# Fitting a nanobody to a regulator of ribonuclease activity B domain

A protein surface that mixes acidic, polar and nonpolar groups poses a chemical problem. Covering its hydrocarbon is favorable, but any polar group stripped of water along the way needs a new partner. The target here, a regulator of ribonuclease activity B domain-containing protein from Gammaproteobacteria, presented such a surface across helix, strands and loops.

Target sequence: MNFPDDTDGDVLRSLDESGFDFSKPTTIDFNIDFVSWPPHPDAISKLKEFAGAVEIYEPDEEYSGYVLFNIHQILSYELVIDTQENVTTLMAEYGGVCESWGVFS

Starting nanobody: DVQLVESGGGLVQPGGSLRLSCAASGFTFSTYAMGWFRQAPGKEREFIGAIGPNGIGAFYAVSVKGRFTISRDNSKNTLYLQMNSLRPEDTAVYYCAAGKEIRTGPRRYDYWGQGTLVTVSS

A model of the two together, with the target as the first chain:
């Protein structure tokens, strides 16, 4: 498969080289980082409306907190870019940014 | 107990090379993706690259692509980072991490090492 030469494309290329099956839906995890912790309760409510459920990971000594949601769809470059952009737009008024994603391999 | 122990750090001149190792114990190494990260003083931890559980499909941050190579030996439970053409900007504490996901960010890694210091200076 041919992916763009950027961070998201590099991960997708790595998955392709490793034999990942792009023909089947998979669970895709997305992280949302916030400029301040905890996120506003309305941000959490909107994310639950968008994704059904969220997981909240509290900050610790070394790492900031984040919120995680997942979707179950065919993995593609357009899907991960559009999802990150749409969620970032939704979370902008709360200081949230969605700019990382992952799958189990 | 899970342990990841980095080694091989030290002082090296610009343009030099260094190979880091990450010895793993206390978990099934071959089922985990492995990643390398670094943290320079006063900066956030930076992703360097990662490699899948079977040792295929390594990928790298733009800042190190072409200079750094990640490999692993599952029979020895060891992850490696070969660093070539080192620059002063590569000075940092280097960490290995283990996670079940292949991902663009560091937050889903389950286990982390203590780090090894690499200093690139004349």
């Amino acid at each position: 498969m041919n992916f763009p030469d950027d961070t998201d494309g590099d991960v997708l290329r790595s998955l392709d080289e490793s034999g990942f099956d792009f023909s089947k839906p998979t669970t895709i995890d997305f992280n949302i980082d916030f400029v301040s912790w905890p996120p506003h309760p309305d941000a959490i409510s909107k994310l639950k409306e968008f994704a059904g459920a969220v997981e909240i990971y509290e900050p610790d000594e070394e790492y900031s907190g984040y919120v995680l949601f997942n979707i179950h769809q065919i993995l593609s470059y357009e899907l991960v870019i559009d999802t990150q952009e749409n969620v970032t737009t939704l979370m902008a008024e709360y200081g949230g940014v969605c700019e990382s994603w992952g799958v189990f391999s | 107990d899970v342990q990841l122990v980095e080694s091989g750090g030290g002082l090296v001149q610009p343009g030099g090379s260094l190979r880091l190792s990450c010895a793993a114990s206390g978990f099934t190494f071959s089922t985990y993706a492995m990643g390398w990260f670094r943290q320079a003083p006063g900066k956030e931890r930076e992703f360097i690259g990662a490699i899948g559980p079977n040792g295929i499909g390594a990928f790298y941050a733009v800042s190190v692509k072409g200079r750094f190579t990640i490999s692993r030996d599952n029979s020895k439970n060891t992850l490696y980072l070969q660093m070539n053409s080192l620059r002063p900007e590569d000075t940092a504490v280097y960490y290995c991490a283990a996670g079940k996901e292949i991902r663009t960010g560091p937050r889903r890694y389950d286990y982390w090492g203590q780090g090894t210091l690499v200093t690139v200076s004349s």

All structures and binding outcomes below were computed, not measured. Numbering is sequential along each chain and follows no antibody scheme.

In the starting model, the binder's CDR2 loop lay against the target helix bearing D10, V11 and S14. Its CDR3 loop paired backbone to backbone with target W101 and V103 and reached the acidic target residues D29 and D33. Each design was made from the best design so far, and its substitutions were carried forward only if the prediction improved.

## Design 1: R103Q and R108H

Predicted binding after R103Q and R108H was better than that of the starting nanobody. In CDR3, Q103 kept arginine's hydrogen bond to target N31 and contact with G102, but left W101. H108 still touched target L68, and added contact with Y57 and hydrogen bonding to Y66. Nearby, binder R107 gained hydrogen bonds to target S64 and G65. This richer polar network may explain the gain, although neither substitution was tested alone. Both were kept.

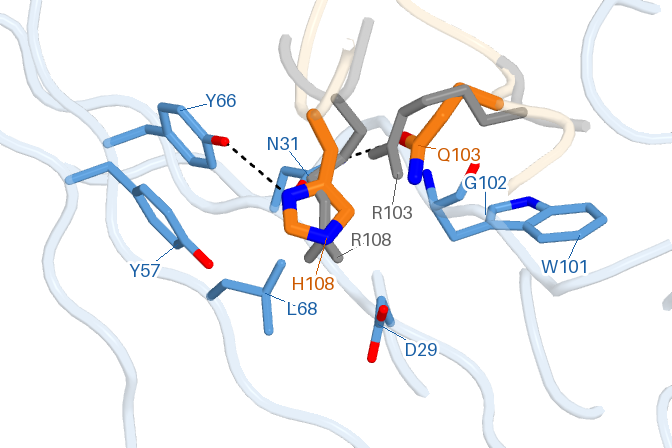
R108H and R103Q near target N31, Y57, Y66 and L68, with old side chains gray, new ones orange and target residues blue. Each close-up shows one of several predicted models, with close polar atoms joined by dashes; the discussion ignores those that don't recur across predictions.

## Design 2: P53R and E101D

In the model, P53R and E101D appeared to leave the binder far worse at binding. P53 in CDR2 had only grazed target S105, whereas E101 in CDR3 had rested against target D29, G102, V103 and F104. Aspartate keeps the charge with less reach, but no reliable pose emerged to show which change mattered.

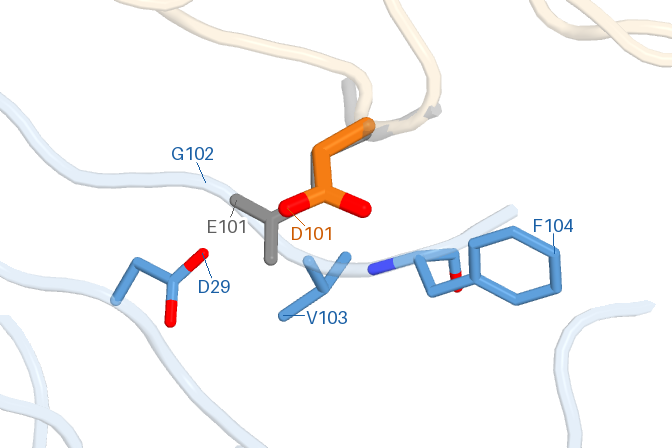
E101D beside target D29, G102, V103 and F104.

## Design 3: I56D, K100D, Q103S and H108R

I56D, K100D, Q103S and H108R rendered the binder much less sticky toward the target in the prediction. Binder I56 had lain against target E17 and S18, and K100 against target F104. Binder Q103 and H108 had hydrogen-bonded to target N31 and Y66, respectively. The variant could not be placed with confidence, so the cause remained open.

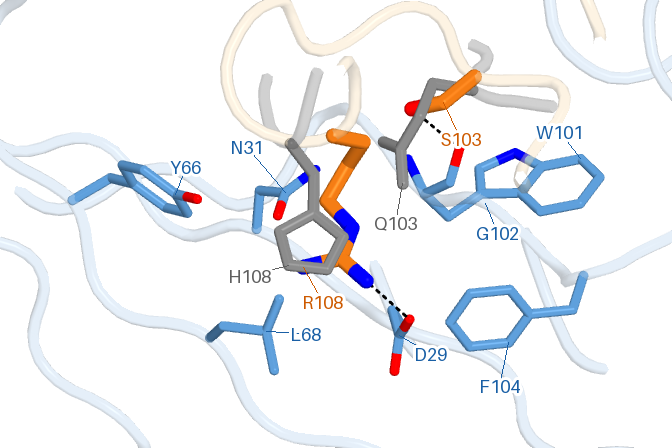
H108R and Q103S among target D29, N31, Y66 and L68.

## Design 4: A33T and Q103T

Computed binding after A33T and Q103T was far better than that of the best design so far. T103 exchanged glutamine's hydrogen bond to target N31 for one to the backbone of target W101. Threonine's branched side chain favors extended strands and holds a hydroxyl near the main chain, which plausibly suited this stretch of CDR3. Binder H108 also gained a hydrogen bond to target S100, while framework R45 lost its salt bridge to target E62.

Position 33, in CDR1, made no lasting target contact before or after, though an indirect contribution was possible. Both substitutions were carried forward.

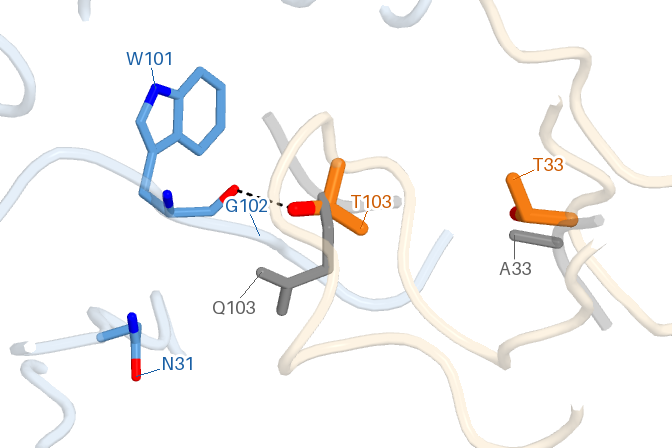
Q103T and A33T, shown with target N31, W101 and G102.

## Design 5: A58L, T103L, T104Q and H108N

As modelled, A58L, T103L, T104Q and H108N left the binder much poorer at binding. Leucine could not supply T103's side-chain hydrogen bond to target W101, one possible cost. The other changes altered a marginal contact with target S14, packing against T7 and a hydrogen bond to S100. No dependable structure separated these effects.

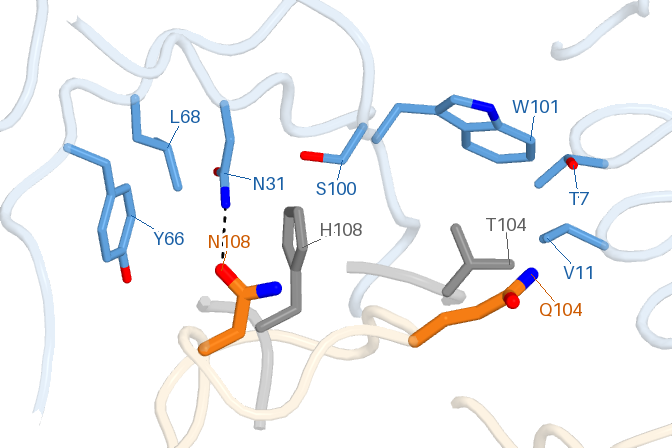
H108N and T104Q near target T7, V11, S100 and W101.

## Design 6: I56L, F59Y, E101S and T104N

I56L, F59Y, E101S and T104N made the modelled binder far less sticky. Y59 preserved the ring's contacts with the target helix, and N104 added hydrogen bonds to target D8 and W101. However, L56 merely brushed target E17 and S18, and the small S101 gave up glutamate's packing on target D29, G102, V103 and F104. Hydrogen bonds to target S64 and S100 were lost as well. The new bonds apparently did not repay the looser fit.

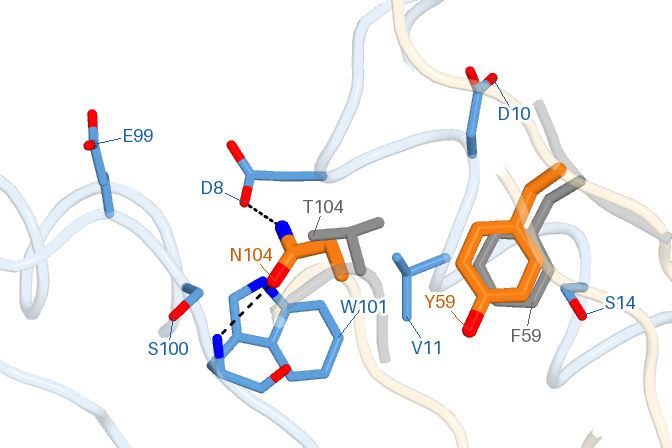
T104N and F59Y with target D8, D10, V11, S14 and W101.

## Design 7: F59H, I102P, T104N and R107L

Predicted binding after F59H, I102P, T104N and R107L fell far below that of the best design so far. Binder I102 had paired with the backbone of target V103, and proline lacks an amide hydrogen to donate. Leucine could not replace R107's salt bridge to target D33. Either loss could have mattered, as could the changes facing the target helix, but the new pose was too uncertain to tell.

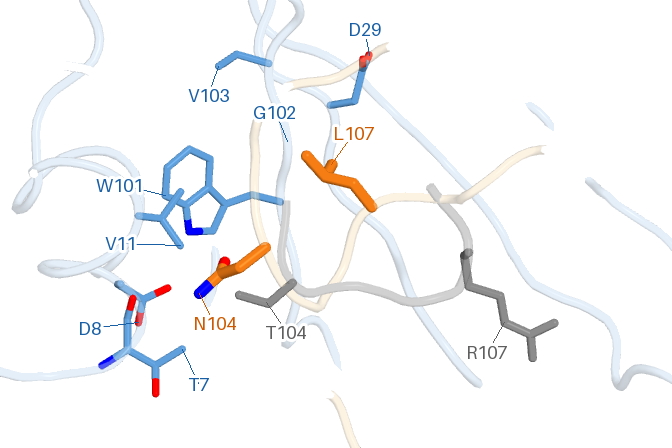
R107L and T104N laid onto the earlier design's pose, with target T7, D8, V11 and W101.

## Design 8: I56Q and G57S

In the model, I56Q and G57S appeared to leave the binder worse at binding. Q56 lost isoleucine's contact with target E17 and its backbone hydrogen bond to S18. S57 touched and hydrogen-bonded to target S14 and E17, where glycine had bonded only to S14. Such polar bonds compete with water and may have been too little compensation.

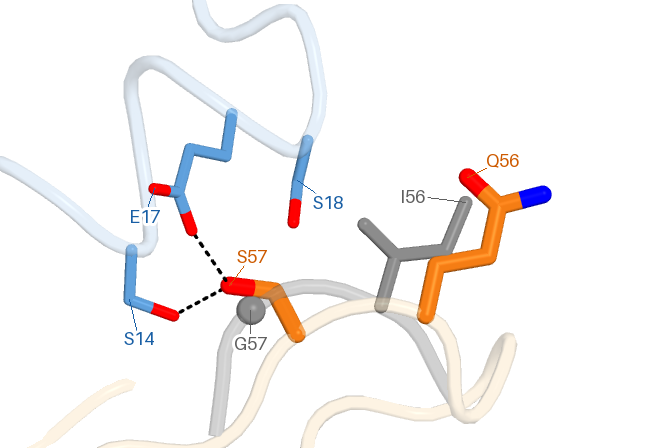
G57S and I56Q beside target S14, E17 and S18.

## Design 9: P53E and R107P

P53E and R107P rendered the binder far less sticky in the prediction. E53 found no steady partner, though proline had made little contact there either. P107 still lay against target N31 and Y66, but the salt bridge to D33 and hydrogen bonds to S64 disappeared, as did binder H108's bond to target S100. This suggested that packing at 107 could not replace arginine's charged tip, although proline may also have strained the loop.

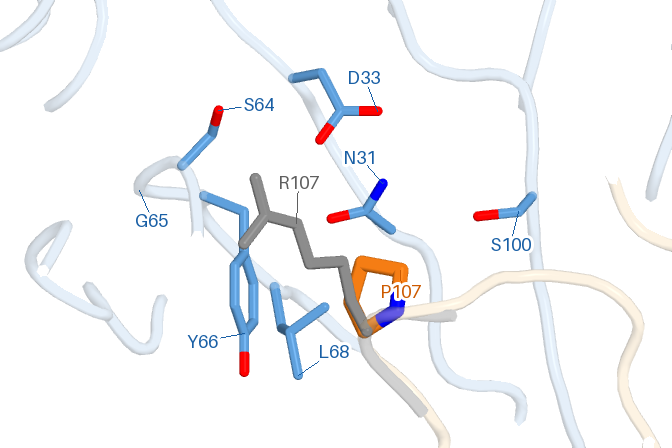
R107P among target N31, D33, S64 and Y66.

## Design 10: K100I, T104V, G105N and R107W

Computed binding after K100I, T104V, G105N and R107W was far worse than that of the best design so far. These CDR3 changes removed the positive charge paired with target D33, replaced a flexible glycine near target S100, and altered side chains touching target F104 and T7. No trustworthy pose was available to apportion the loss.

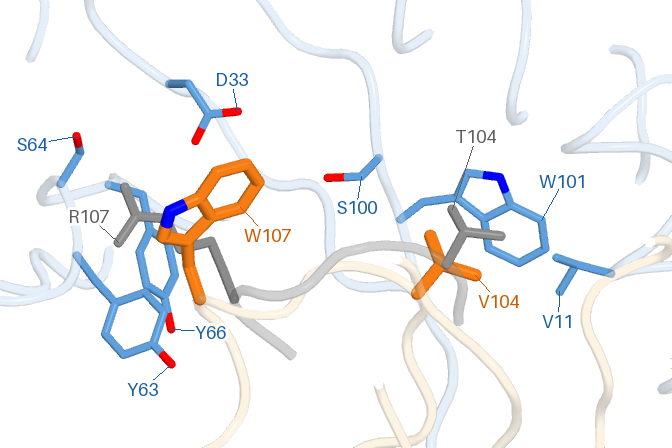
R107W and T104V near target V11, D33, Y66 and W101.

## Design 11: I56Y, K100S, I102R and T104V

As modelled, I56Y, K100S, I102R and T104V left the binder much worse at binding, with no settled placement. Binder I102 had nestled against target L15, a nonpolar neighbor probably ill suited to arginine's charge. The bulkier residue at 56, shorter one at 100 and missing hydroxyl at 104 may also have contributed.

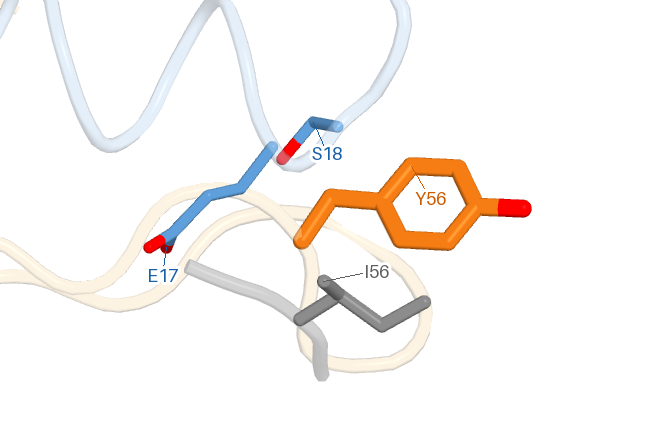
I56Y laid onto the earlier design's pose, beside target E17 and S18.

## Design 12: K100D and E101R

K100D and E101R made the binder far less sticky in the computed complex. R101 turned a like-charge approach to target D29 into a salt bridge, and D100 still touched target F104. Yet binder H108 lost its contacts with target D29, S100 and W101. Improving one charge pair may have displaced a neighbor, and the new aspartate may have been unwelcome on an acidic target.

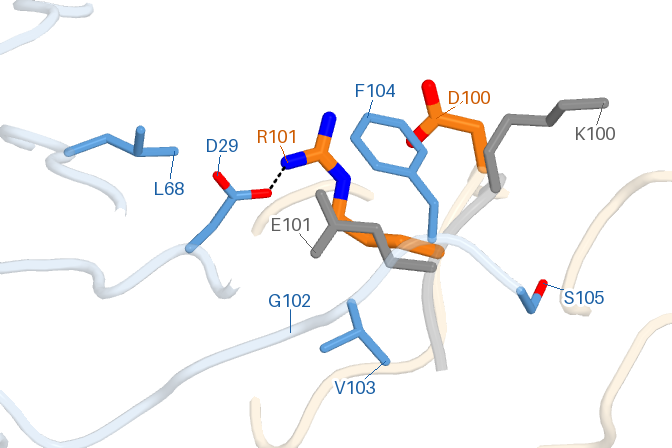
E101R and K100D with target D29, V103 and F104.

## Design 13: I56D, G57P, A58V and H108R

Predicted binding after I56D, G57P, A58V and H108R was better than that of the best design so far. In CDR2, P57 traded glycine's hydrogen bond for ring packing against target S14, L15 and S18. D56 touched target S18, and V58 stayed peripheral. Framework F47, Y60 and V62 gained contacts with the target helix at T7 and D10.

The restored R108 gave up histidine's bond to target S100, but formed a salt bridge with D29, hydrogen-bonded to Y66 and lay against N31 and L68. Both helix packing and charge pairing could have helped. All four substitutions were kept.

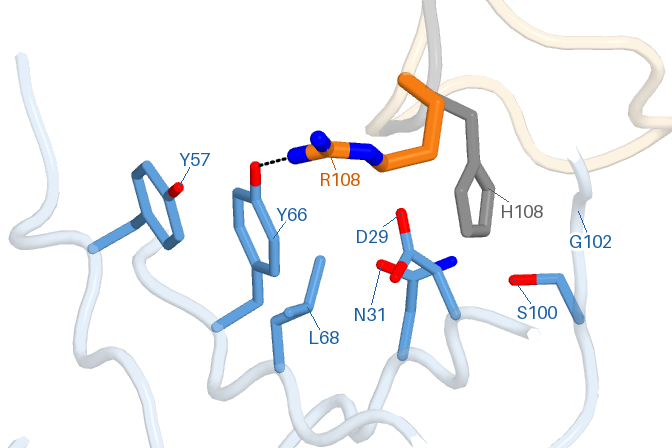
H108R among target D29, N31, Y66, L68 and S100.

## Design 14: V58N and F59W

In the model, V58N and F59W appeared to leave the binder far worse at binding. N58 gained a backbone hydrogen bond to target S14, but W59 touched only target V11, whereas phenylalanine had also covered D10 and S14. The contacts of binder F47, Y60 and V62 vanished, suggesting that the larger ring fitted the helix poorly.

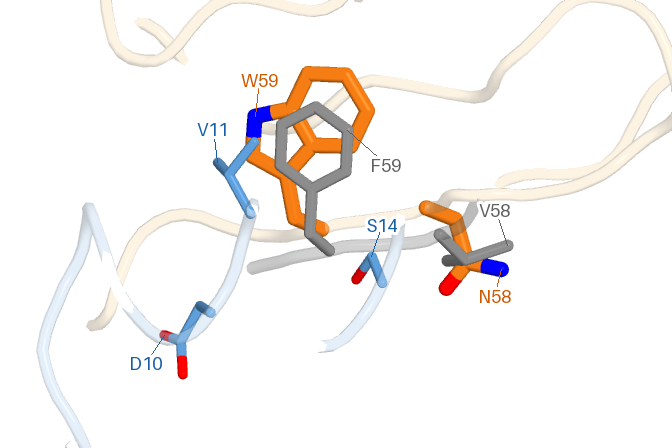
F59W and V58N beside target D10, V11 and S14.

## Design 15: I102D and T103S

I102D and T103S rendered the binder much less sticky in the prediction, and its pose was unresolved. Aspartate put a charge where isoleucine had met target L15. Serine retained a hydroxyl like the one that had bonded to target W101, but both substitutions removed strand-favoring branching, which may have loosened the backbone pairing.

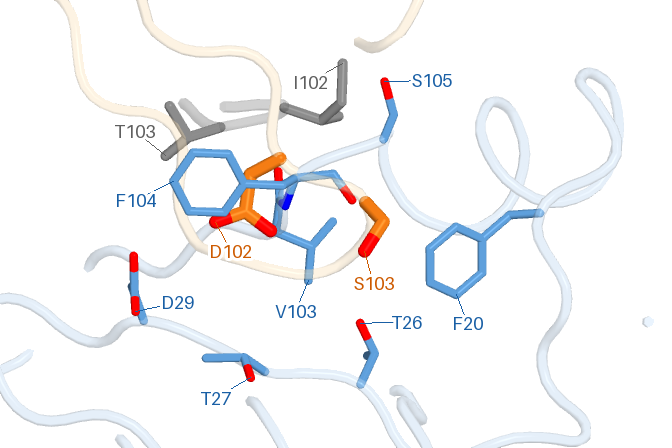
I102D and T103S laid onto the earlier design's pose, with target F20, D29, V103 and S105.

## Design 16: F59L, I102A, T103H and R107L

Computed binding after F59L, I102A, T103H and R107L was far weaker than that of the best design so far. The binder lost its aromatic ring at target V11, nonpolar bulk at L15, hydroxyl at W101 and charge at D33. With no credible pose, none of these could be singled out.

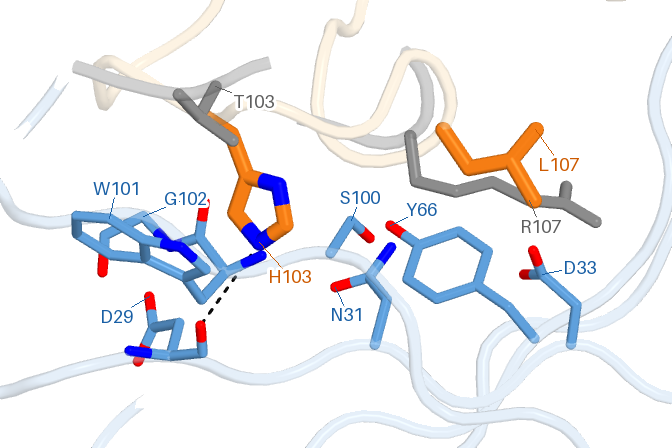
R107L and T103H near target N31, D33, Y66 and W101.

## Design 17: V58W and T103R

As modelled, V58W and T103R left the binder far poorer at binding, with an uncertain placement. Arginine removed the hydroxyl bonded to target W101, while tryptophan added bulk near target D10 and S14. The starting nanobody had accommodated R103, so that residue's size alone was an incomplete explanation.

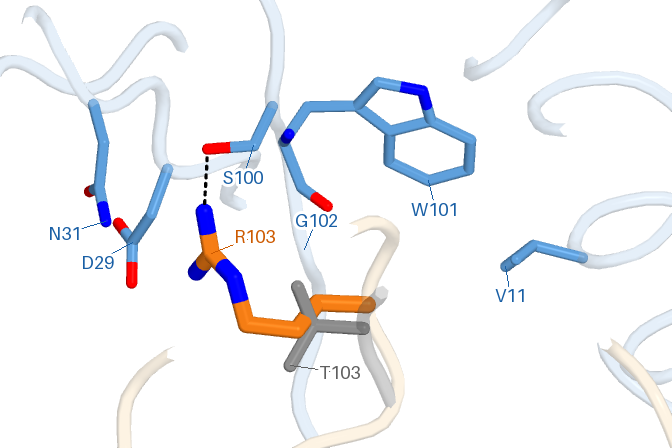
T103R with target D29, N31, W101 and G102.

## Design 18: F59N and R107N

F59N and R107N made the modelled binder far less sticky. N59 only skimmed target T7 and D10. N107 kept contact with target N31 and Y66, but lost the salt bridge to D33 and the surrounding hydrogen bonds. The binder shifted, consistent with a weakened hold on both the helix and the acidic patch.

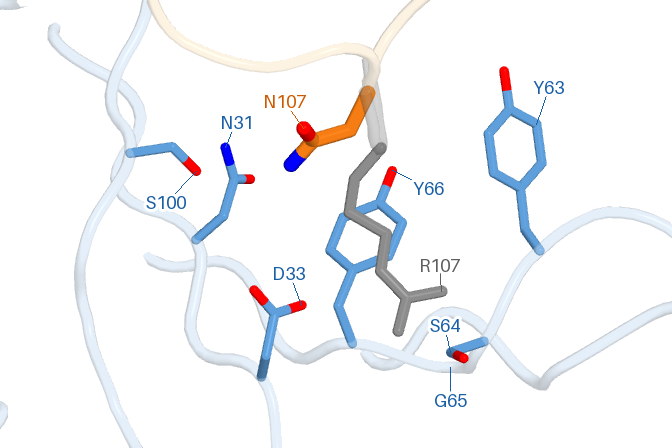
R107N among target N31, D33, S64, G65 and Y66.

## What this target wants from a binder

Design 13 was the best overall, with a confidently modelled interface and far better predicted binding than the start. It differed from the start by A33T, I56D, G57P, A58V and R103T.

Final sequence: DVQLVESGGGLVQPGGSLRLSCAASGFTFSTYTMGWFRQAPGKEREFIGAIGPNGDPVFYAVSVKGRFTISRDNSKNTLYLQMNSLRPEDTAVYYCAAGKEITTGPRRYDYWGQGTLVTVSS

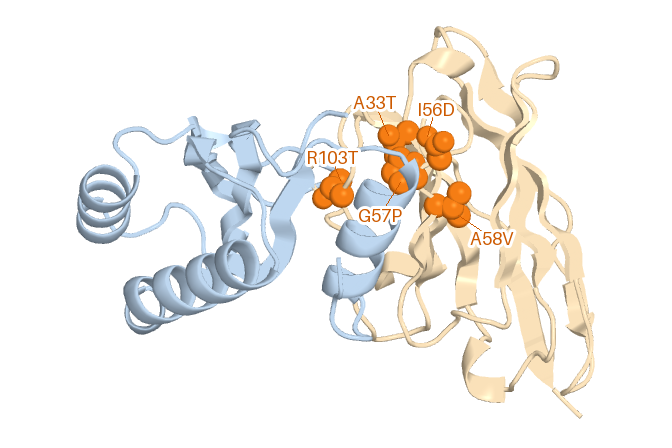
The whole final complex, with the target pale blue, the binder pale orange and side chains that differ from the start as orange spheres.

The predictions favored a CDR3 that followed the target's strand with branched residues: isoleucine at 102, against target L15 and the backbone of V103, and threonine at 103, bonded to the backbone of target W101. They favored arginine at 107 to meet target D33 and the S64 loop. Position 108 accepted histidine or arginine depending on its surroundings, with arginine finally pairing with target D29. Along the target helix, the preferred combination was proline at 57 and phenylalanine at 59, supported by framework contacts.

Every design that replaced binder F59, K100, E101, I102, T104 or R107 was predicted to bind far worse, although each carried several substitutions, so individual roles remained inferences. On that evidence, the predictions favored avoiding charge at 102, neutral residues at 107, a different ring or a small polar group at 59, and new polar bonds gained at the expense of neighboring packing.